A binder that lies across β-strands has to cover nonpolar side chains while accommodating nearby charges and backbone polar groups. The site considered here, on the bacterial fatty acid synthesis enzyme FabZ (3-hydroxyacyl-[acyl-carrier-protein] dehydratase), poses this problem by mixing methionine, phenylalanine and small residues with lysines and a glutamate. Its partner is a three-helix minibinder of 63 residues. All structures and binding outcomes described here come from computation rather than experiment.

Target sequence: MITLDIQEIQKILPHRYPMLLVDRVVELEPMKRAVGIKNITFNEPQFMGHFPGNPIMPGVLLIEAMAQVGGVTLLYPEENRGKIAVFGKIDKVRFRRPIKPGDQLVTTAVITKIKGNMGVAHCEGTVDGEPACEGDFFFALAENKQ

Starting binder sequence: GLTPAEDREAYRKFSSLVTKLKKIGYDVNKLSPADKELFDEQVLLLPELSPESSDAIWSQVLN

Mutations are always in the binder. Each mutant is compared with the reference, the best design so far, which at first is the starting sequence.

V61Y, in helix 3, is predicted to be neutral. Like valine, the tyrosine rests against target K115 and M118, and it adds hydrogen bonds to the backbone of K115 and N117. Other contacts shift, and losses such as the bond from binder D40 to the target E143 backbone may offset the gains. The reference keeps valine.

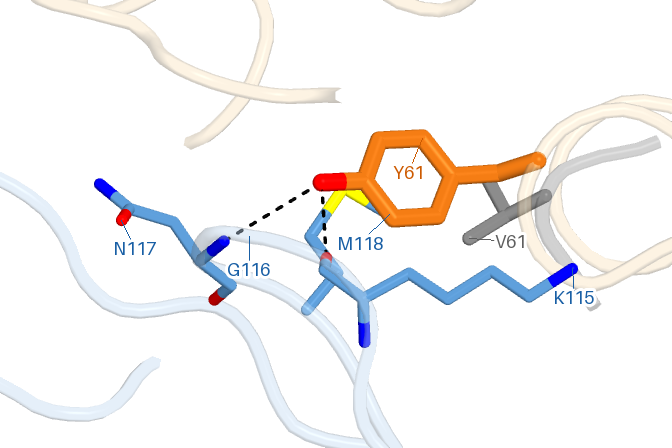
V61Y beside target K115, N117 and M118, with the old side chain gray, the new one orange and target residues blue. Only one of the repeated predictions is pictured each time, with dashes for its possible hydrogen bonds; the text counts only contacts that most of the models share.

With V43Y/P47D, in helix 2, predicted binding is much weaker. In the reference, V43 sits against target V86, A140 and A142, and binder P47 also meets V86. The mutant cannot be placed reliably. A bulky ring or a carboxylate could each suit this nonpolar patch poorly, and neither is kept.

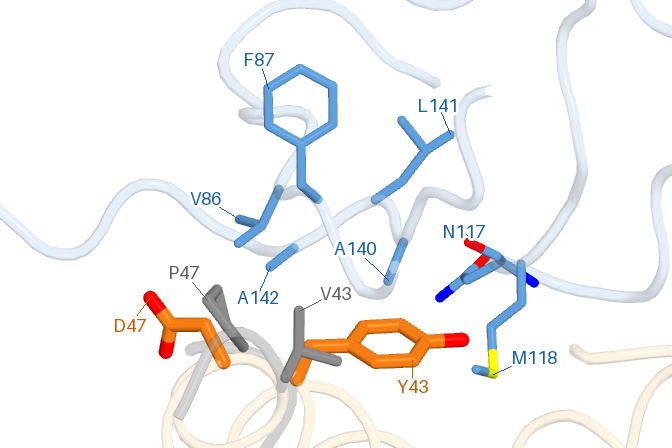
V43Y/P47D near target V86, A140 and A142.

F39I, in helix 2, leaves predicted binding essentially unchanged. Phenylalanine lies against target N117 and M118, whereas isoleucine only grazes N117. The ring's packing therefore seems to contribute little, although F39 stays in the reference.

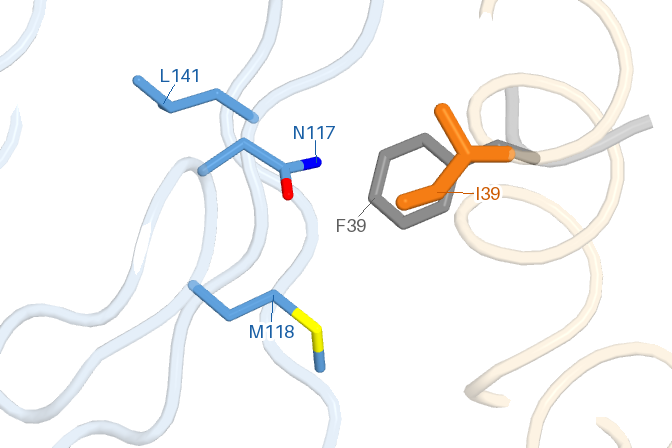
F39I with target N117, M118 and L141.

The loop mutation Y26G is expected to hurt. Tyrosine leans on target K115, whose long hydrocarbon stem offers a packing surface. Glycine removes the side chain and may loosen the loop, but the mutant's modelled placement is too uncertain to confirm this. It is set aside.

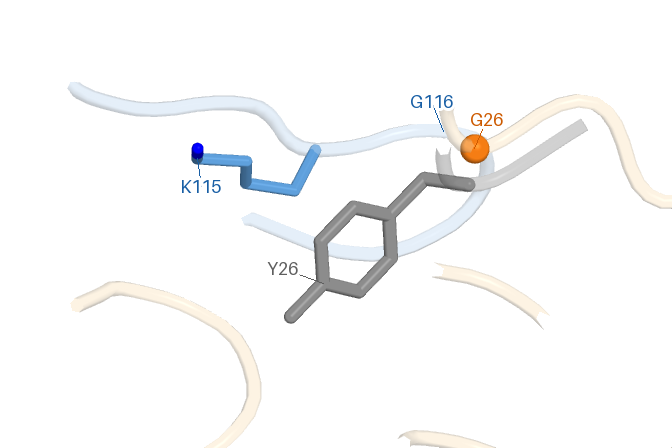
Y26G next to target K115 and G116.

For V43W/L46S, in helix 2, computed binding goes down sharply. Tryptophan may be too large for valine's place against target V86, A140 and A142, while serine replaces a leucine that brushes target G88 and A140. No dependable bound structure emerges, and the pair is dropped.

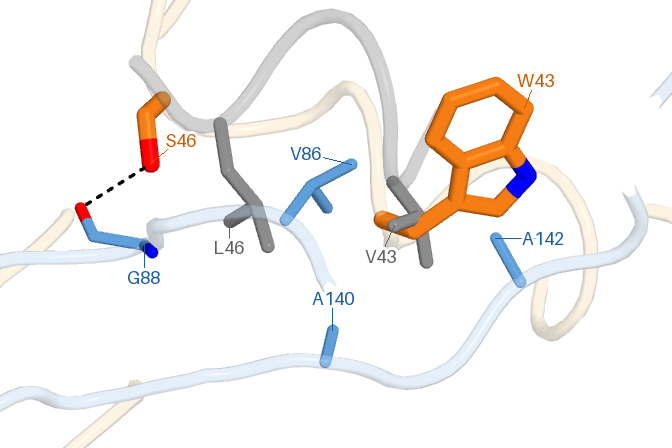
V43W/L46S facing target V86, G88, A140 and A142.

L46S alone is predicted to be deleterious, again without a reliable model of the complex. Leucine, which is retained, touches the target so lightly that its value may lie in supporting neighboring binder side chains. The milder loss here suggests that V43W adds damage of its own in the double mutant.

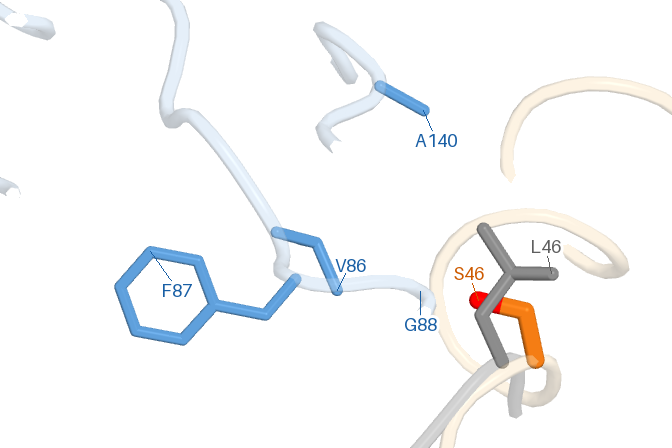
L46S near target V86, G88 and A140.

L62F, in helix 3, is predicted to be beneficial. Leucine contacts target K113, V120 and F138, and phenylalanine keeps these while reaching K115 and G119 as well. The broader ring plausibly covers more of this surface of nonpolar groups and lysine stems. This mutant becomes the reference.

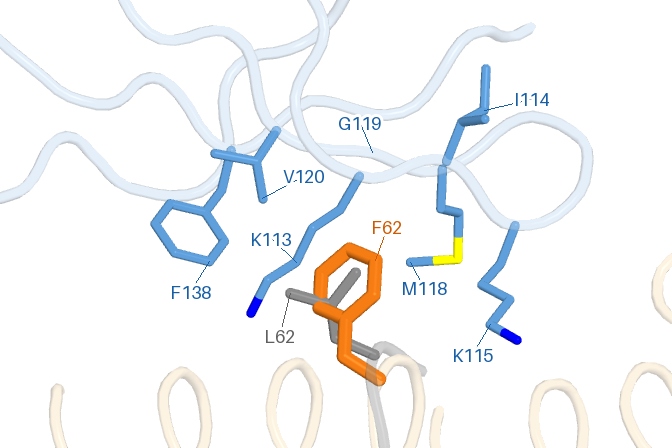
L62F among target K113, K115, G119, V120 and F138.

Predicted binding is reduced by E41W, in helix 2. Glutamate makes only glancing contact with target K145, whereas tryptophan packs against it, and binder Y26 gains contact with target M118. The added packing may not repay the loss of a negative charge near the lysine, so E41 stays.

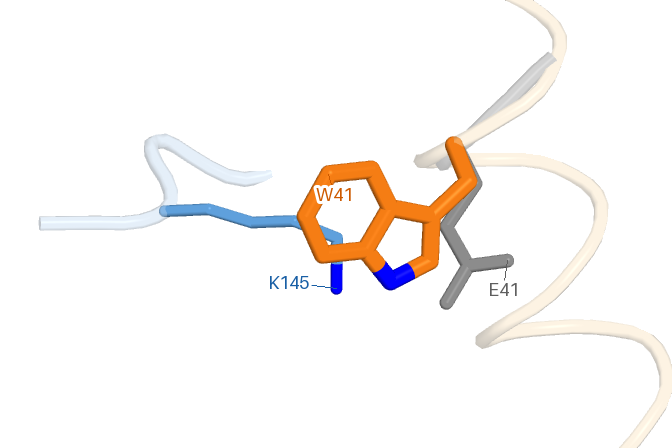
E41W beside target K145.

With F39Y, computed binding goes up. The ring's packing on target N117 and M118 gives way to a hydrogen bond with the backbone of target L141, and binder K36 regains the salt bridge to target E143 seen in the starting design. Since isoleucine is neutral here, the benefit probably comes from the hydroxyl finding a backbone partner. Y39 joins F62 in the reference.

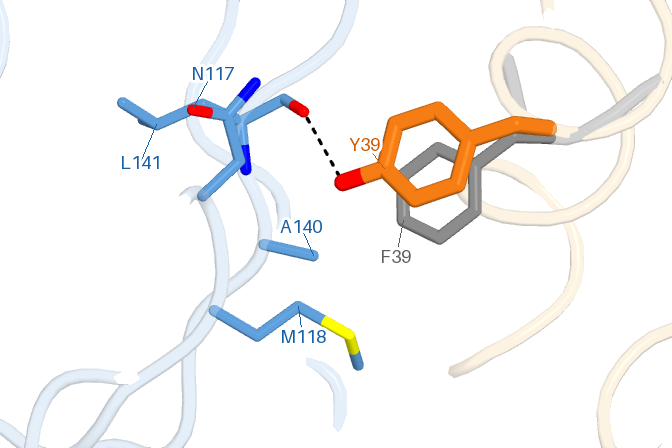
F39Y with target N117, M118 and L141.

E41Q/W58L is predicted to be strongly deleterious. In the current reference E41 forms a salt bridge with target K145, which glutamine cannot maintain. In helix 3, W58 spans target K89, M118, F138 and F139, while leucine reaches only K89 and F138. Lost charge pairing, lost aromatic coverage or both could be responsible, and neither mutation is kept.

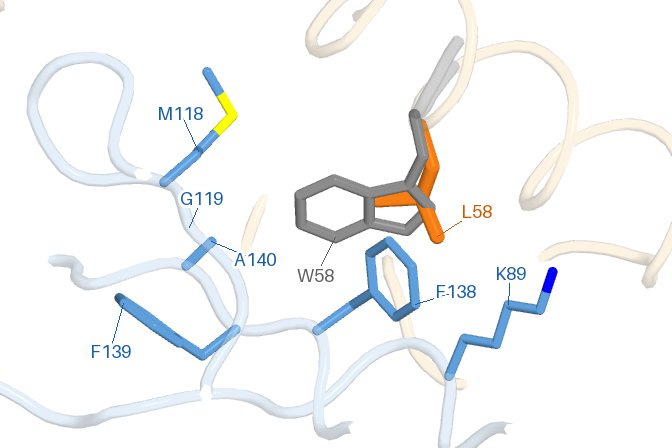
W58L opposite target K89, M118, F138 and F139.

F14Y, in helix 1, weakens predicted binding. Both rings rest on target M118, so the contacts do not explain the difference. The added hydroxyl may be partly buried without a partner. The reference is unchanged.

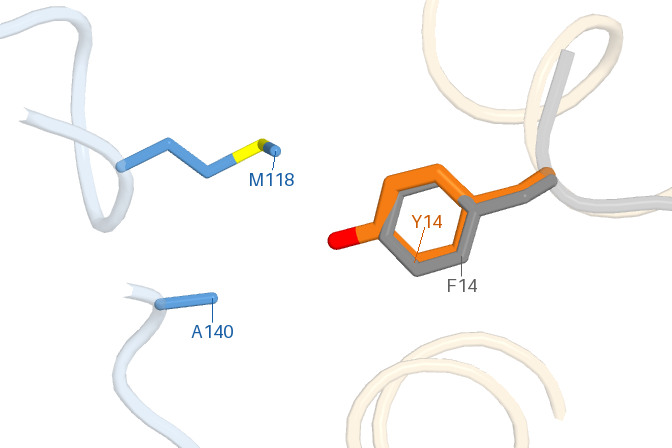
F14Y near target M118 and A140.

Y26M/D55N is expected to help. Methionine preserves the loop's contact with target K115, while asparagine in helix 3 replaces a salt bridge to target K89 with a hydrogen bond. Binder V43 and P47 lose contact with target A142 and V86, respectively. A flexible chain may fit the lysine stem better, or an amide may shed water more cheaply than a carboxylate, but the effects cannot be separated. Both mutations enter the reference.

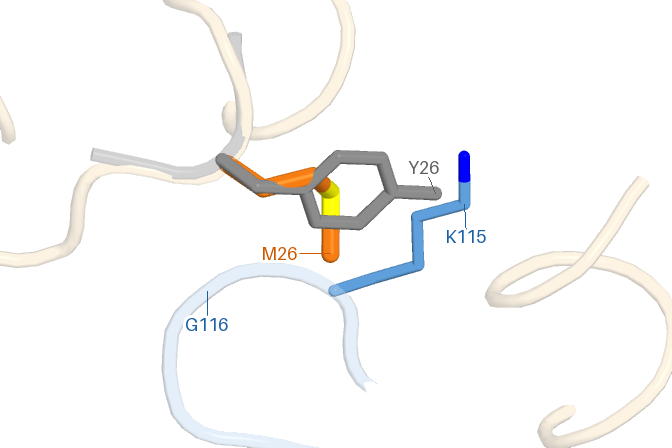
Y26M alongside target K115 and G116.

L46E makes predicted binding much weaker. Leucine now sits against target G88, as does glutamate, and the mutant even restores the contacts with target A142 and V86. The likely cost is a charge drawn out of water against a glycine that cannot compensate for it. Together with L46S, this argues for a nonpolar residue, and leucine remains.

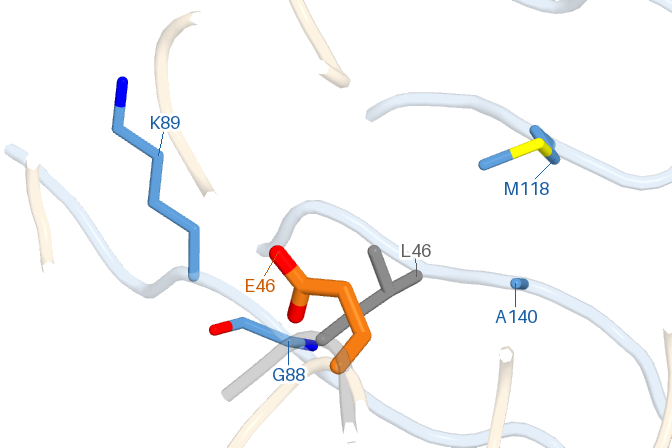
L46E with target G88, K89, M118 and A140.

Computed binding falls steeply with M26T. Methionine lies against target K115, whereas the short, branched threonine only skims K115, G116 and N117. As with glycine, the side chain apparently lacks the reach that tyrosine and methionine provide. M26 is retained.

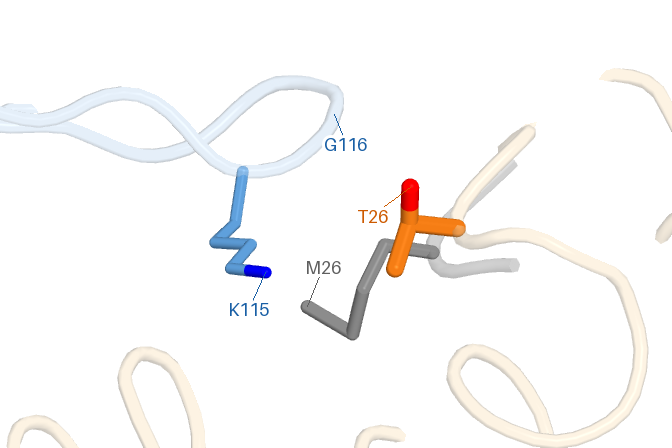
M26T next to target K115 and G116.

L44V, in helix 2, is expected to hurt considerably. Leucine has only marginal contact with target I84 and V86, and valine only with V86. Although binder P47 regains target V86, binder D40 loses its hydrogen bond to the target E143 backbone and binder V43 leaves target A140. A β-branched residue, less comfortable in a helix, may alter how this segment is seated. The mutation is discarded.

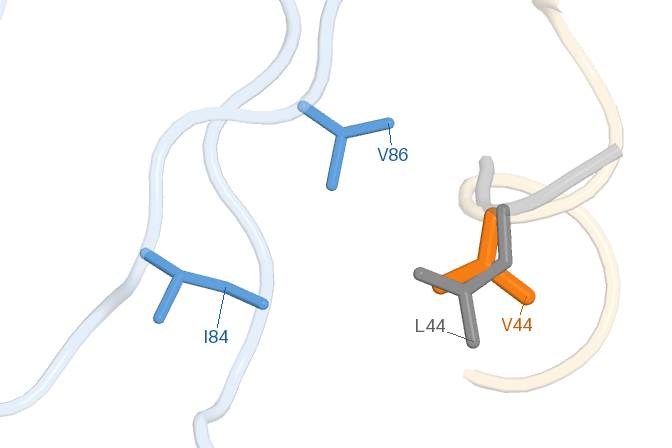
L44V near target I84 and V86.

For K36R/Y39L, in helix 2, predicted binding is reduced. Arginine keeps the positive charge but not the salt bridge to target E143, and leucine, just brushing target N117, has no hydroxyl to offer the L141 backbone. Packing gained elsewhere on target V86 and A142 apparently does not compensate. Either polar loss could matter, and the reference keeps K36 and Y39.

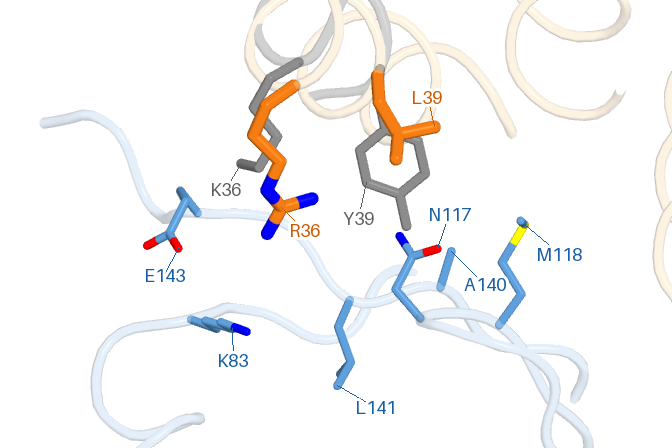
K36R/Y39L with target N117, L141 and E143.

With F14L, predicted binding is stronger. Phenylalanine touches target M118, while leucine has no persistent target contact, so the contacts offer no direct explanation. Given that tyrosine is unfavorable here, a smaller nonpolar residue may let the binder's helices or interface side chains settle better. L14 is carried forward.

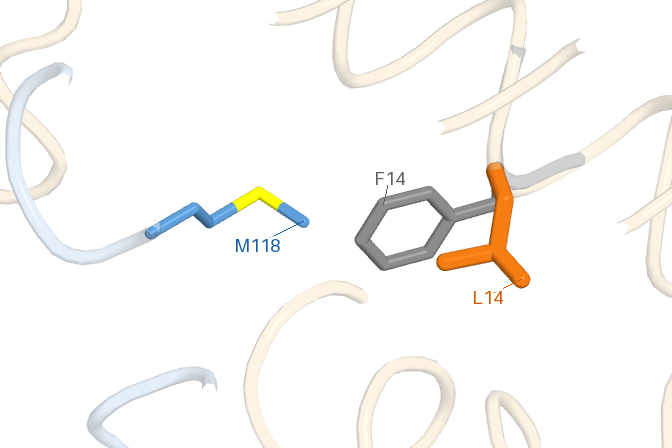
F14L beside target M118.

The best design overall is F14L/Y26M/F39Y/D55N/L62F. Its predicted binding is much stronger than that of the starting design, and its interface is modelled with confidence.

Final binder sequence: GLTPAEDREAYRKLSSLVTKLKKIGMDVNKLSPADKELYDEQVLLLPELSPESSNAIWSQVFN

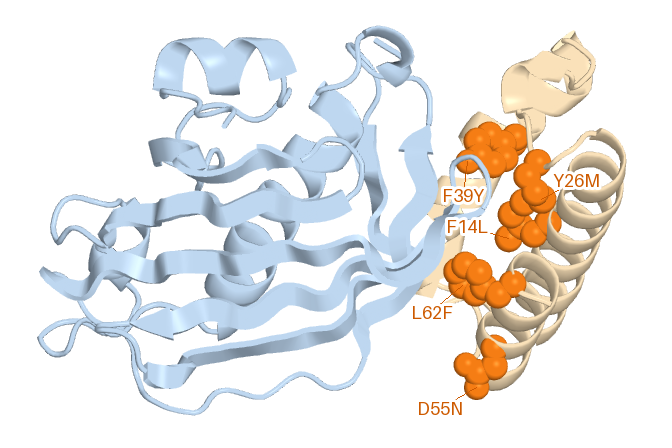
The whole final complex, with the target pale blue, the binder pale orange and side chains that differ from the start as orange spheres.

The predictions favor a binder that covers the target's strands with large aromatic side chains from helix 3: W58 over target G88, K89, M118, F138 and F139, and F62 over target K113, K115, G119, V120 and F138. Binder V61 and a long side chain at position 26 pack against target K115, while binder V28 meets target N117. Opposite the small target residues A140 and G88, the preference is for aliphatic side chains, V43 and L46.

The favored polar groups each have a defined partner. Binder Y39 and D40 hydrogen-bond to the target backbone at L141 and E143, binder K36 pairs with the charge of target E143, and binder N55, tested only together with M26, bonds to target K89. Leucine is preferred at binder positions 14 and 44 despite little direct contact, and glutamate at 41. The predictions argue against short side chains at 26, polar or charged ones at 46, valine at 44, tryptophan at 41 and tyrosine at 14. On the less direct evidence of double mutants, they also disfavor a bulky ring at 43 and a smaller side chain at 58.